# Nanobody changes against an OmpR/PhoB-type domain-containing protein

The target was an OmpR/PhoB-type domain-containing protein from the Alteromonas/Salinimonas group.

Target sequence: MSMHPTSLKYDHTTRTVSNGQGASRVLSPQCAHLLELFLTQENHIVTRKQMREVIWRHNIVSEDMINHLICRLRKELKTLPGETCWQIEAIPKVGYRMLLTEQEKHDIKYWLHRCGSWFSGSE

Starting nanobody, numbered sequentially rather than by an antibody scheme: EVQLVESGGGLVQPGRSLTLSCAASGFDIRLYIMGWYRQAPGKQRELVAAIRRSRTNYADSVKGRFTISRDNAKNSIYLQMNSLRPEDTALYYCAAEGMYSDSEYWGQGTQVTVSS

A model of the two together, with the target as the first chain:
Amino acid sequence: MSMHPTSLKYDHTTRTVSNGQGASRVLSPQCAHLLELFLTQENHIVTRKQMREVIWRHNIVSEDMINHLICRLRKELKTLPGETCWQIEAIPKVGYRMLLTEQEKHDIKYWLHRCGSWFSGSE
Amino acid sequence: EVQLVESGGGLVQPGRSLTLSCAASGFDIRLYIMGWYRQAPGKQRELVAAIRRSRTNYADSVKGRFTISRDNAKNSIYLQMNSLRPEDTALYYCAAEGMYSDSEYWGQGTQVTVSS
Repeated sequence: MSMHPTSLKYDHTTRTVSNGQGASRVLSPQCAHLLELFLTQENHIVTRKQMREVIWRHNIVSEDMINHLICRLRKELKTLPGETCWQIEAIPKVGYRMLLTEQEKHDIKYWLHRCGSWFSGSE
Repeated sequence: EVQLVESGGGLVQPGRSLTLSCAASGFDIRLYIMGWYRQAPGKQRELVAAIRRSRTNYADSVKGRFTISRDNAKNSIYLQMNSLRPEDTALYYCAAEGMYSDSEYWGQGTQVTVSS
């Protein structure tokens, strides 16, 4: 049996999440928008202000509306079967952080491999 | 429809500058590692510069002379090329690789020729 770590994949053109193990789900538009907001942040931290500005585009958004949207995203992501490869944690007075299992594409060695040339140090 | 369109190439004298542009459509560049590659005749395609979020990387041969940048509002990346040399002559490609998907996109390339 090969070791293949589960990781969250996301196709923004179809709003579809998958875990790389054959399971996938189409997210509701608002949940997809929130997921994209997390994924586009460098440290995957989204503030409550950003959520109001980006998702609702106005300031008449209660704390309960924000919390309910986060809850909805958790629920939709939980429909993926198998080992959980994500978490969304609250950060008091800031917002939320999304944690993802293993991101292979963060390393400069990955980018060098993509160029189609392997250096001797790619071992 | 996904498309990467490079522009800004041309013929310039050594020591001069050029700015290349790459406009992306059909996807959000914030979800991608964006890069500039080049291929000179008879050579393998090589990475010139790449940008992932706020992080940039450069080939040693262009460090200090080239700068990659990104404009999220225009869904575009740029390559500022200063102090151009004849060895920078190549077909320059814009490319995108998904950070969370297996998608890979390439532009058609724009020619940069540095000669007297």

All structures and binding outcomes here were computed predictions, not measurements.

## CDR1 and CDR3 around target His12 and Lys105

Step 1 made the change L31Q in CDR1, where the binder's leucine had rested against target His12, Leu39 and Thr40. The variant was predicted to engage the target far less strongly than the starting design, which remained the template for further changes. No reliable bound arrangement emerged. A polar amide was probably a poor substitute for a hydrocarbon side chain on this partly hydrophobic patch.

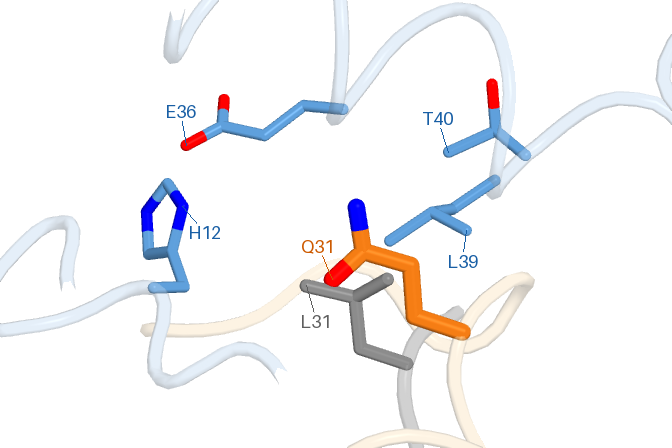
L31Q beside target His12, Glu36, Leu39 and Thr40, with the old side chain in gray, the new one in orange and target residues in blue. Dashes in these pictures mark polar contacts in a single prediction; only those that persist from model to model count as bonds in the text.

Step 2 introduced Y105Q in CDR3, at a tyrosine with no consistent target contact. Predicted engagement remained about steady, and the template was kept. The glutamine also found no lasting partner. Some contacts elsewhere rearranged around target Ile108, Trp111 and Leu112, but this binder position appeared to contribute little.

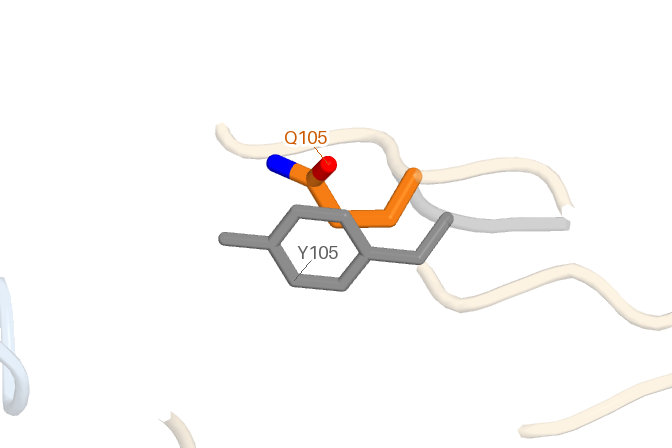
Y105Q, with no target residue near enough to be drawn.

Step 3 tested Y100D in CDR3. The tyrosine had formed a backbone-to-backbone hydrogen bond with target Tyr10, lain against target Leu39 and hydrogen-bonded to target His44. Computed binding deteriorated sharply, and the change was dropped. The variant could not be placed on the target with confidence. Aspartate retains the same backbone groups, so the likely causes were the loss of the ring's reach and packing, and the cost of putting a charge in its place.

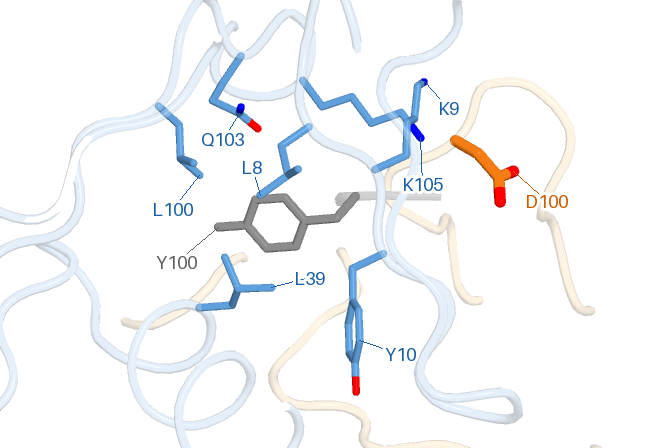
Y100D laid onto the earlier design's pose, with target Leu8, Lys9, Tyr10, Leu39, Leu100, Gln103 and Lys105.

Step 4 made G98Y, at a CDR3 glycine whose backbone had hydrogen-bonded to target Lys105. After this change, the binder was expected to hold on far more loosely than the template, so glycine stayed. The prediction gave no dependable complex. Glycine takes little room and permits unusual backbone angles, and the loop may have needed either property.

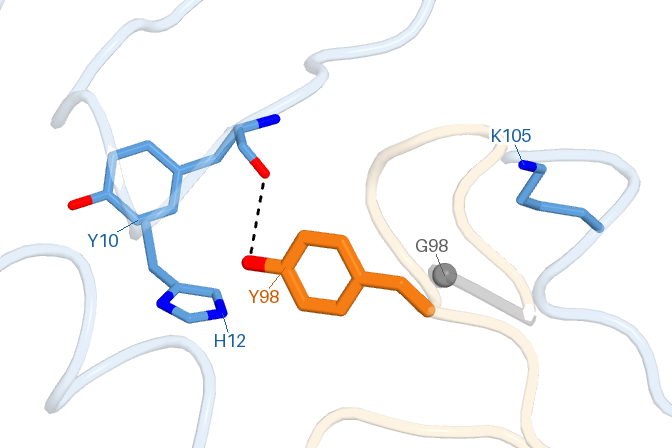
G98Y with target Tyr10, His12 and Lys105.

Step 5 introduced F27Q in CDR1, where the phenylalanine had only grazed target His12. In the model, the variant engaged the target about as strongly as the template did, and it was not adopted. The glutamine lay against His12 and hydrogen-bonded to it. The binder also shifted: its Ser54 gained a backbone hydrogen bond to target Glu42, while its Arg53 lost packing on that glutamate and a bond to the backbone of target Leu39. Gains and losses may have cancelled.

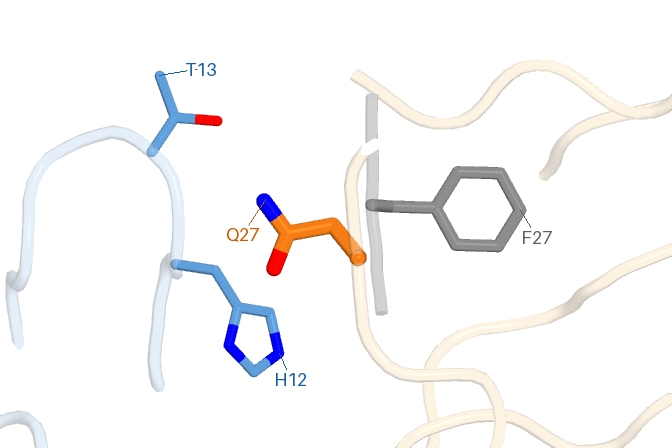
F27Q with target His12 and Thr13.

## The target stretch from Lys105 to Arg114

Step 6 made E104D, shortening a CDR3 glutamate that had no regular partner on the target. Modelled engagement held roughly level, and the template stood. The aspartate formed a salt bridge with target Arg114. Such pairs often yield little near solvent, because both charges give up favorable contacts with water, and that may have applied here.

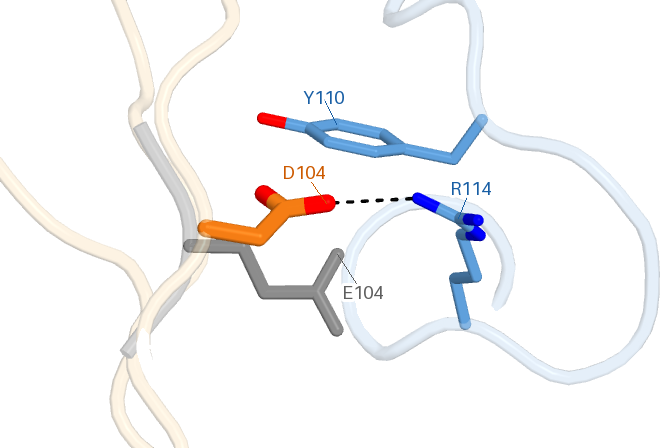
E104D with target Tyr110 and Arg114.

Step 7 tested M99L in CDR3, where methionine had made only glancing contact with target Gln103 and Lys105. Predicted binding improved, and the variant became the template. The leucine packed against target His106, and a hydrogen bond from binder Arg53 moved from the backbone of target Leu39 to that of Glu42. Being branched and less flexible than methionine, leucine may have offered the histidine ring a better-defined surface.

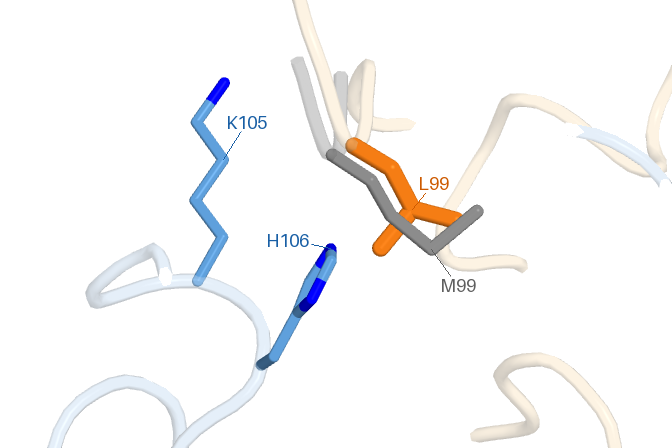
M99L with target Lys105 and His106.

Step 8 added I33T to the M99L template, at a CDR1 isoleucine that had leaned on target Trp111. The binder was predicted to hold on more loosely than the template, and the change was discarded. Threonine still reached Trp111, but the pose moved. Binder Arg52 lost its packing against target His106, and binder Arg53 lost both its packing against target His44 and its bond to the Glu42 backbone. A smaller, more polar side chain probably supported the tryptophan less well, with effects extending to CDR2.

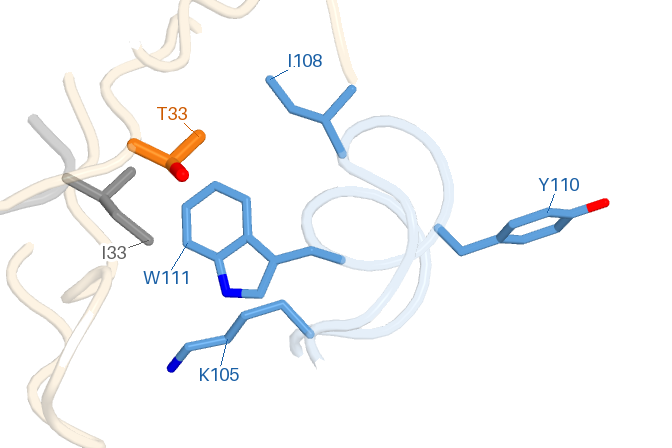
I33T with target Lys105, Ile108, Tyr110 and Trp111.

## Target Leu39 to His44 and the nearby charged residues

Step 9 made R53Y in CDR2. The arginine had lain along target Glu42 and His44, hydrogen-bonding to His44 and to the backbone of Glu42. The variant was computed to engage the target more strongly than the template did, and M99L/R53Y was carried forward. The tyrosine spread across target Thr40, Gln41 and Glu42 and hydrogen-bonded to the backbone of target Leu39. A broad, rigid ring seemed to suit this junction of helix and loop better than a flexible, charged chain.

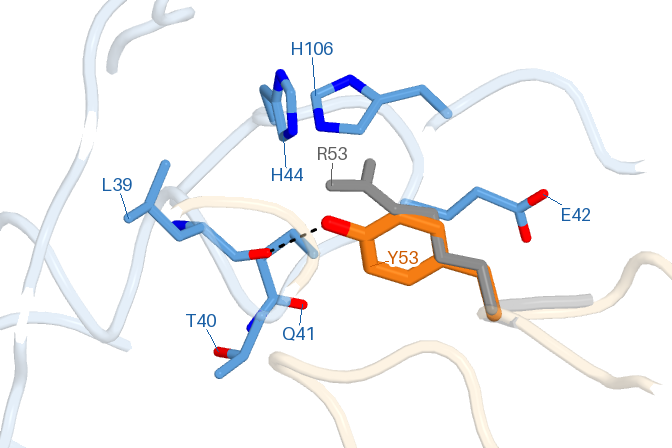
R53Y with target Leu39, Thr40, Gln41, Glu42, His44 and His106.

Step 10 introduced R30K in CDR1, where arginine had rested on target Thr40. Engagement was expected to remain about steady, so the template kept arginine. Lysine made the same contact. Both residues carry a positive charge on a long, flexible chain, and the guanidinium group itself appeared unnecessary.

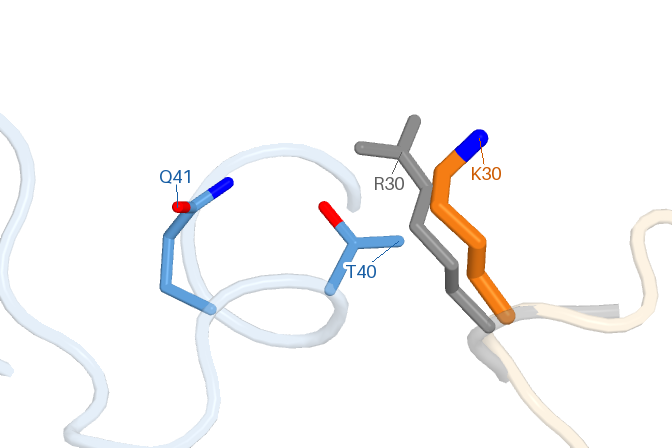
R30K with target Thr40 and Gln41.

Step 11 tested S103K, at a CDR3 serine without a persistent target contact. Modelled binding was essentially unchanged, and the change was not retained. The lysine reached target Asp11 and formed a salt bridge. As with E104D, an added charge pair brought no evident benefit, perhaps because ordering and partly dehydrating the side chain offset the attraction.

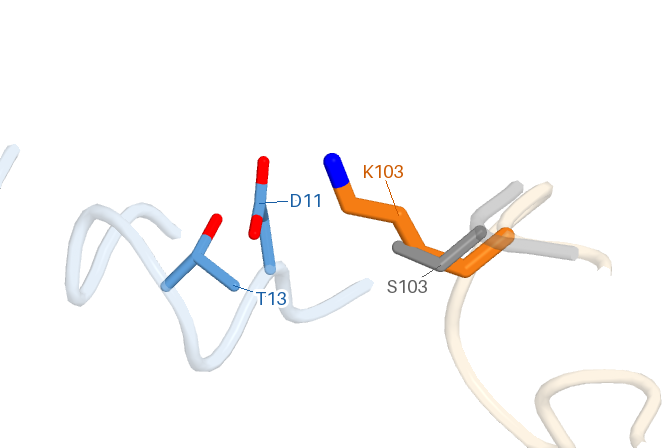
S103K with target Asp11 and Thr13.

Step 12 made Y53L, replacing the CDR2 ring that had covered target Thr40 to Glu42 and bonded to the Leu39 backbone. In the prediction, the binder held on more loosely than the template, and tyrosine stayed. Leucine touched Thr40 and Glu42 but lost Gln41 and the hydrogen bond, while binder Ala50 lost contact with target Trp111. Hydrophobic character alone seemed insufficient at this site.

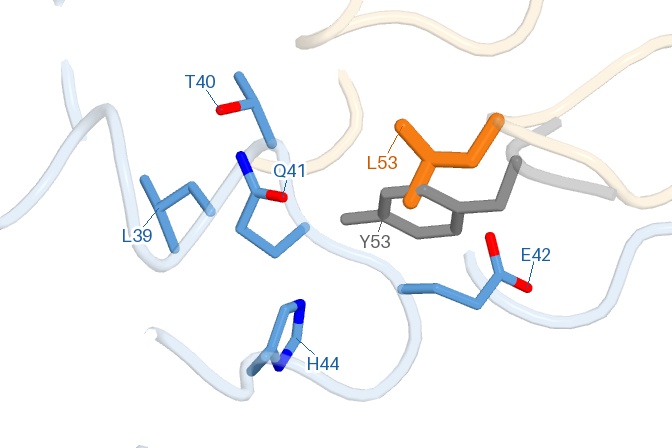
Y53L with target Leu39, Thr40, Gln41, Glu42 and His44.

Step 13 introduced R30F at the CDR1 arginine lying against target Thr40. The variant was predicted to engage the target less strongly than the template did and was set aside. Phenylalanine also lay against Thr40, so the contacts did not explain the decline. Since lysine had been tolerated, the position may have favored flexibility or positive charge.

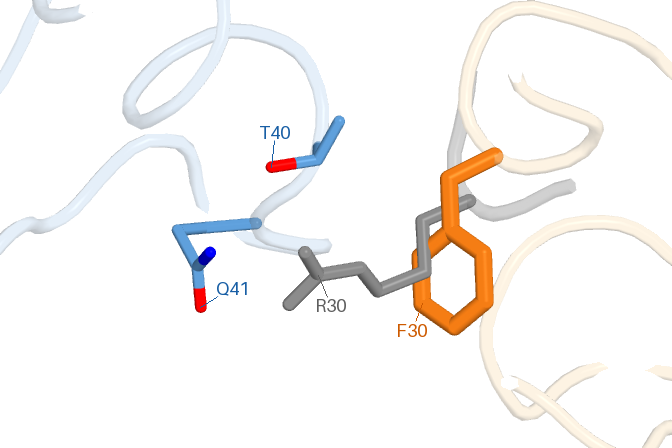
R30F with target Thr40 and Gln41.

## CDR3 along the target strand at Lys9 and Tyr10

Step 14 tested D102Q in CDR3. In the current template, the aspartate formed salt bridges with target Lys9 and Lys105. Computed engagement stayed about the same, and the template was unchanged. Glutamine only brushed the two lysines. Giving up these bridges at no clear cost suggested that they had supplied little net stabilization.

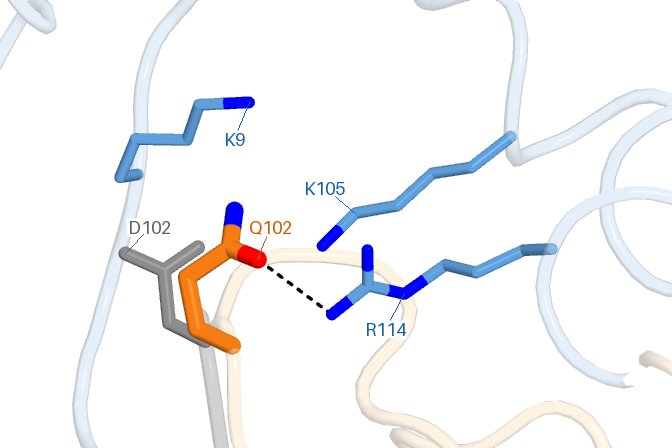
D102Q with target Lys9, Lys105 and Arg114.

Step 15 repeated G98Y, now on the M99L/R53Y template, where the glycine backbone still bonded to target Lys105. Predicted binding deteriorated greatly, and glycine was again kept. This time the variant had an interpretable pose: the tyrosine retained the Lys105 bond, packed against target Tyr10 and His12, and hydrogen-bonded to the Tyr10 backbone. Binder Tyr100 gained contact with target Tyr10 but lost target Leu100, and binder Asp102 lost its bridge to target Lys9.

Given the D102Q result, that bridge was unlikely to explain so large a drop. A bulky residue straining CDR3 or disturbing the seating of its Tyr100 fitted both G98Y steps better.

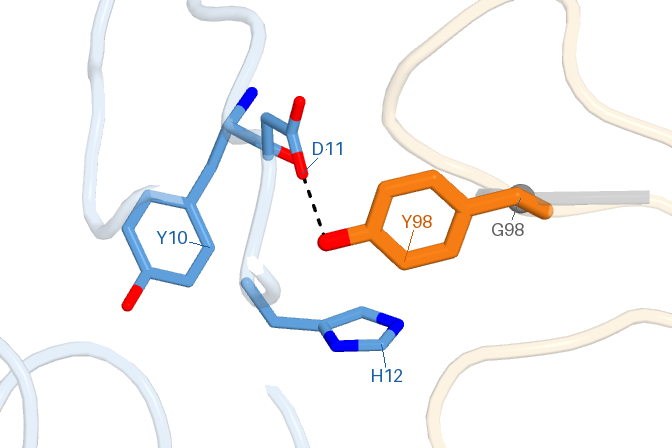
G98Y with target Tyr10, Asp11 and His12.

## CDR2 at target Glu42 and CDR1 at target His12

Step 16 made Y53F, removing the hydroxyl from the tyrosine that had bonded to the target Leu39 backbone and covered Thr40, Gln41 and Glu42. The binder was expected to hold on about as tightly as the template, which kept its tyrosine. Phenylalanine preserved the packing without the hydrogen bond. This pointed to the aromatic ring as the main source of the benefit from R53Y.

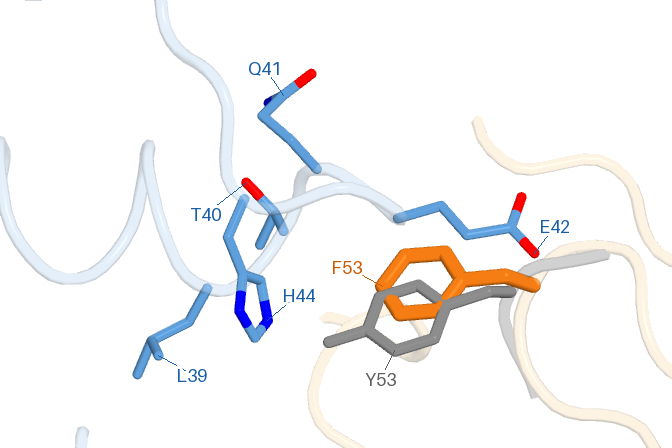
Y53F with target Leu39, Thr40, Gln41, Glu42 and His44.

Step 17 introduced Y53N at the same tyrosine, with its contacts from target Leu39 to Glu42. In the model, the variant engaged the target less strongly than the template did, and it was dropped. Asparagine touched only Glu42. It was probably too small to span the patch, consistent with both aromatic residues having fared better than leucine.

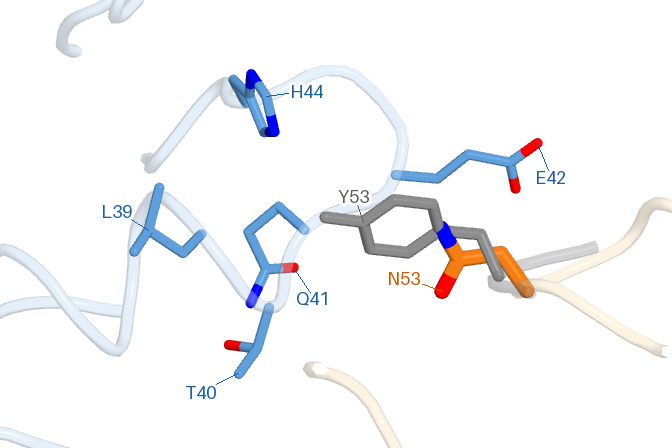
Y53N with target Leu39, Thr40, Gln41, Glu42 and His44.

Step 18 tested F27V in CDR1, where the template's phenylalanine now packed against target His12. Predicted engagement intensified, and the variant became the template. Valine also packed against His12, so the contacts offered no clear explanation. Glutamine had been neutral here on an earlier template, and a compact, branched side chain may have let the loop settle better than either longer residue did.

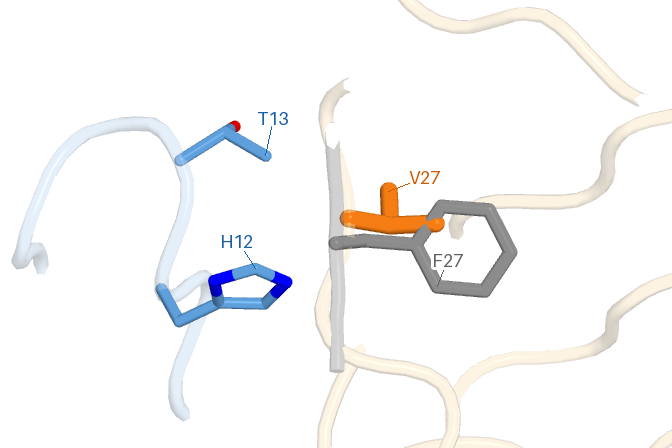
F27V with target His12 and Thr13.

## The whole interface

The best design overall was F27V/R53Y/M99L. It was predicted to bind far better than the starting nanobody, and its interface was modelled with confidence.

Final sequence: EVQLVESGGGLVQPGRSLTLSCAASGVDIRLYIMGWYRQAPGKQRELVAAIRYSRTNYADSVKGRFTISRDNAKNSIYLQMNSLRPEDTALYYCAAEGLYSDSEYWGQGTQVTVSS

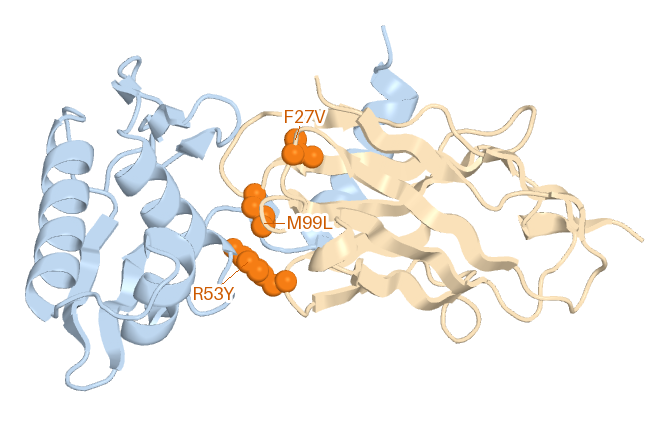
The final complex, with the target in pale blue, the binder in pale orange and the side chains that differ from the start as orange spheres.

The predictions favored a binder anchored by Leu31, Gly98 and Tyr100, where the substitutions tried caused the largest losses. Leu31 supplied a hydrophobic surface for target His12, Leu39 and Thr40. Gly98 kept CDR3 free of bulk beside target Lys105, and Tyr100 paired with the target strand at Tyr10 while reaching target Leu39 and His44.

Around that core, the preferred binder residues were an aromatic at position 53 across target Thr40 to Glu42, leucine at 99 against target His106, valine at 27 beside target His12, and isoleucine at 33 on target Trp111. Position 30 accepted either arginine or lysine. Adding or removing salt bridges at binder positions 102 to 104 made little predicted difference.

The predictions argued against polar replacements at binder positions 31 and 33, a large side chain at 98, a short acid at 100, a non-aromatic residue at 53 and phenylalanine at 30. Overall, they favored side chains shaped to fit the target's surface over additional hydrogen bonds or charge pairs.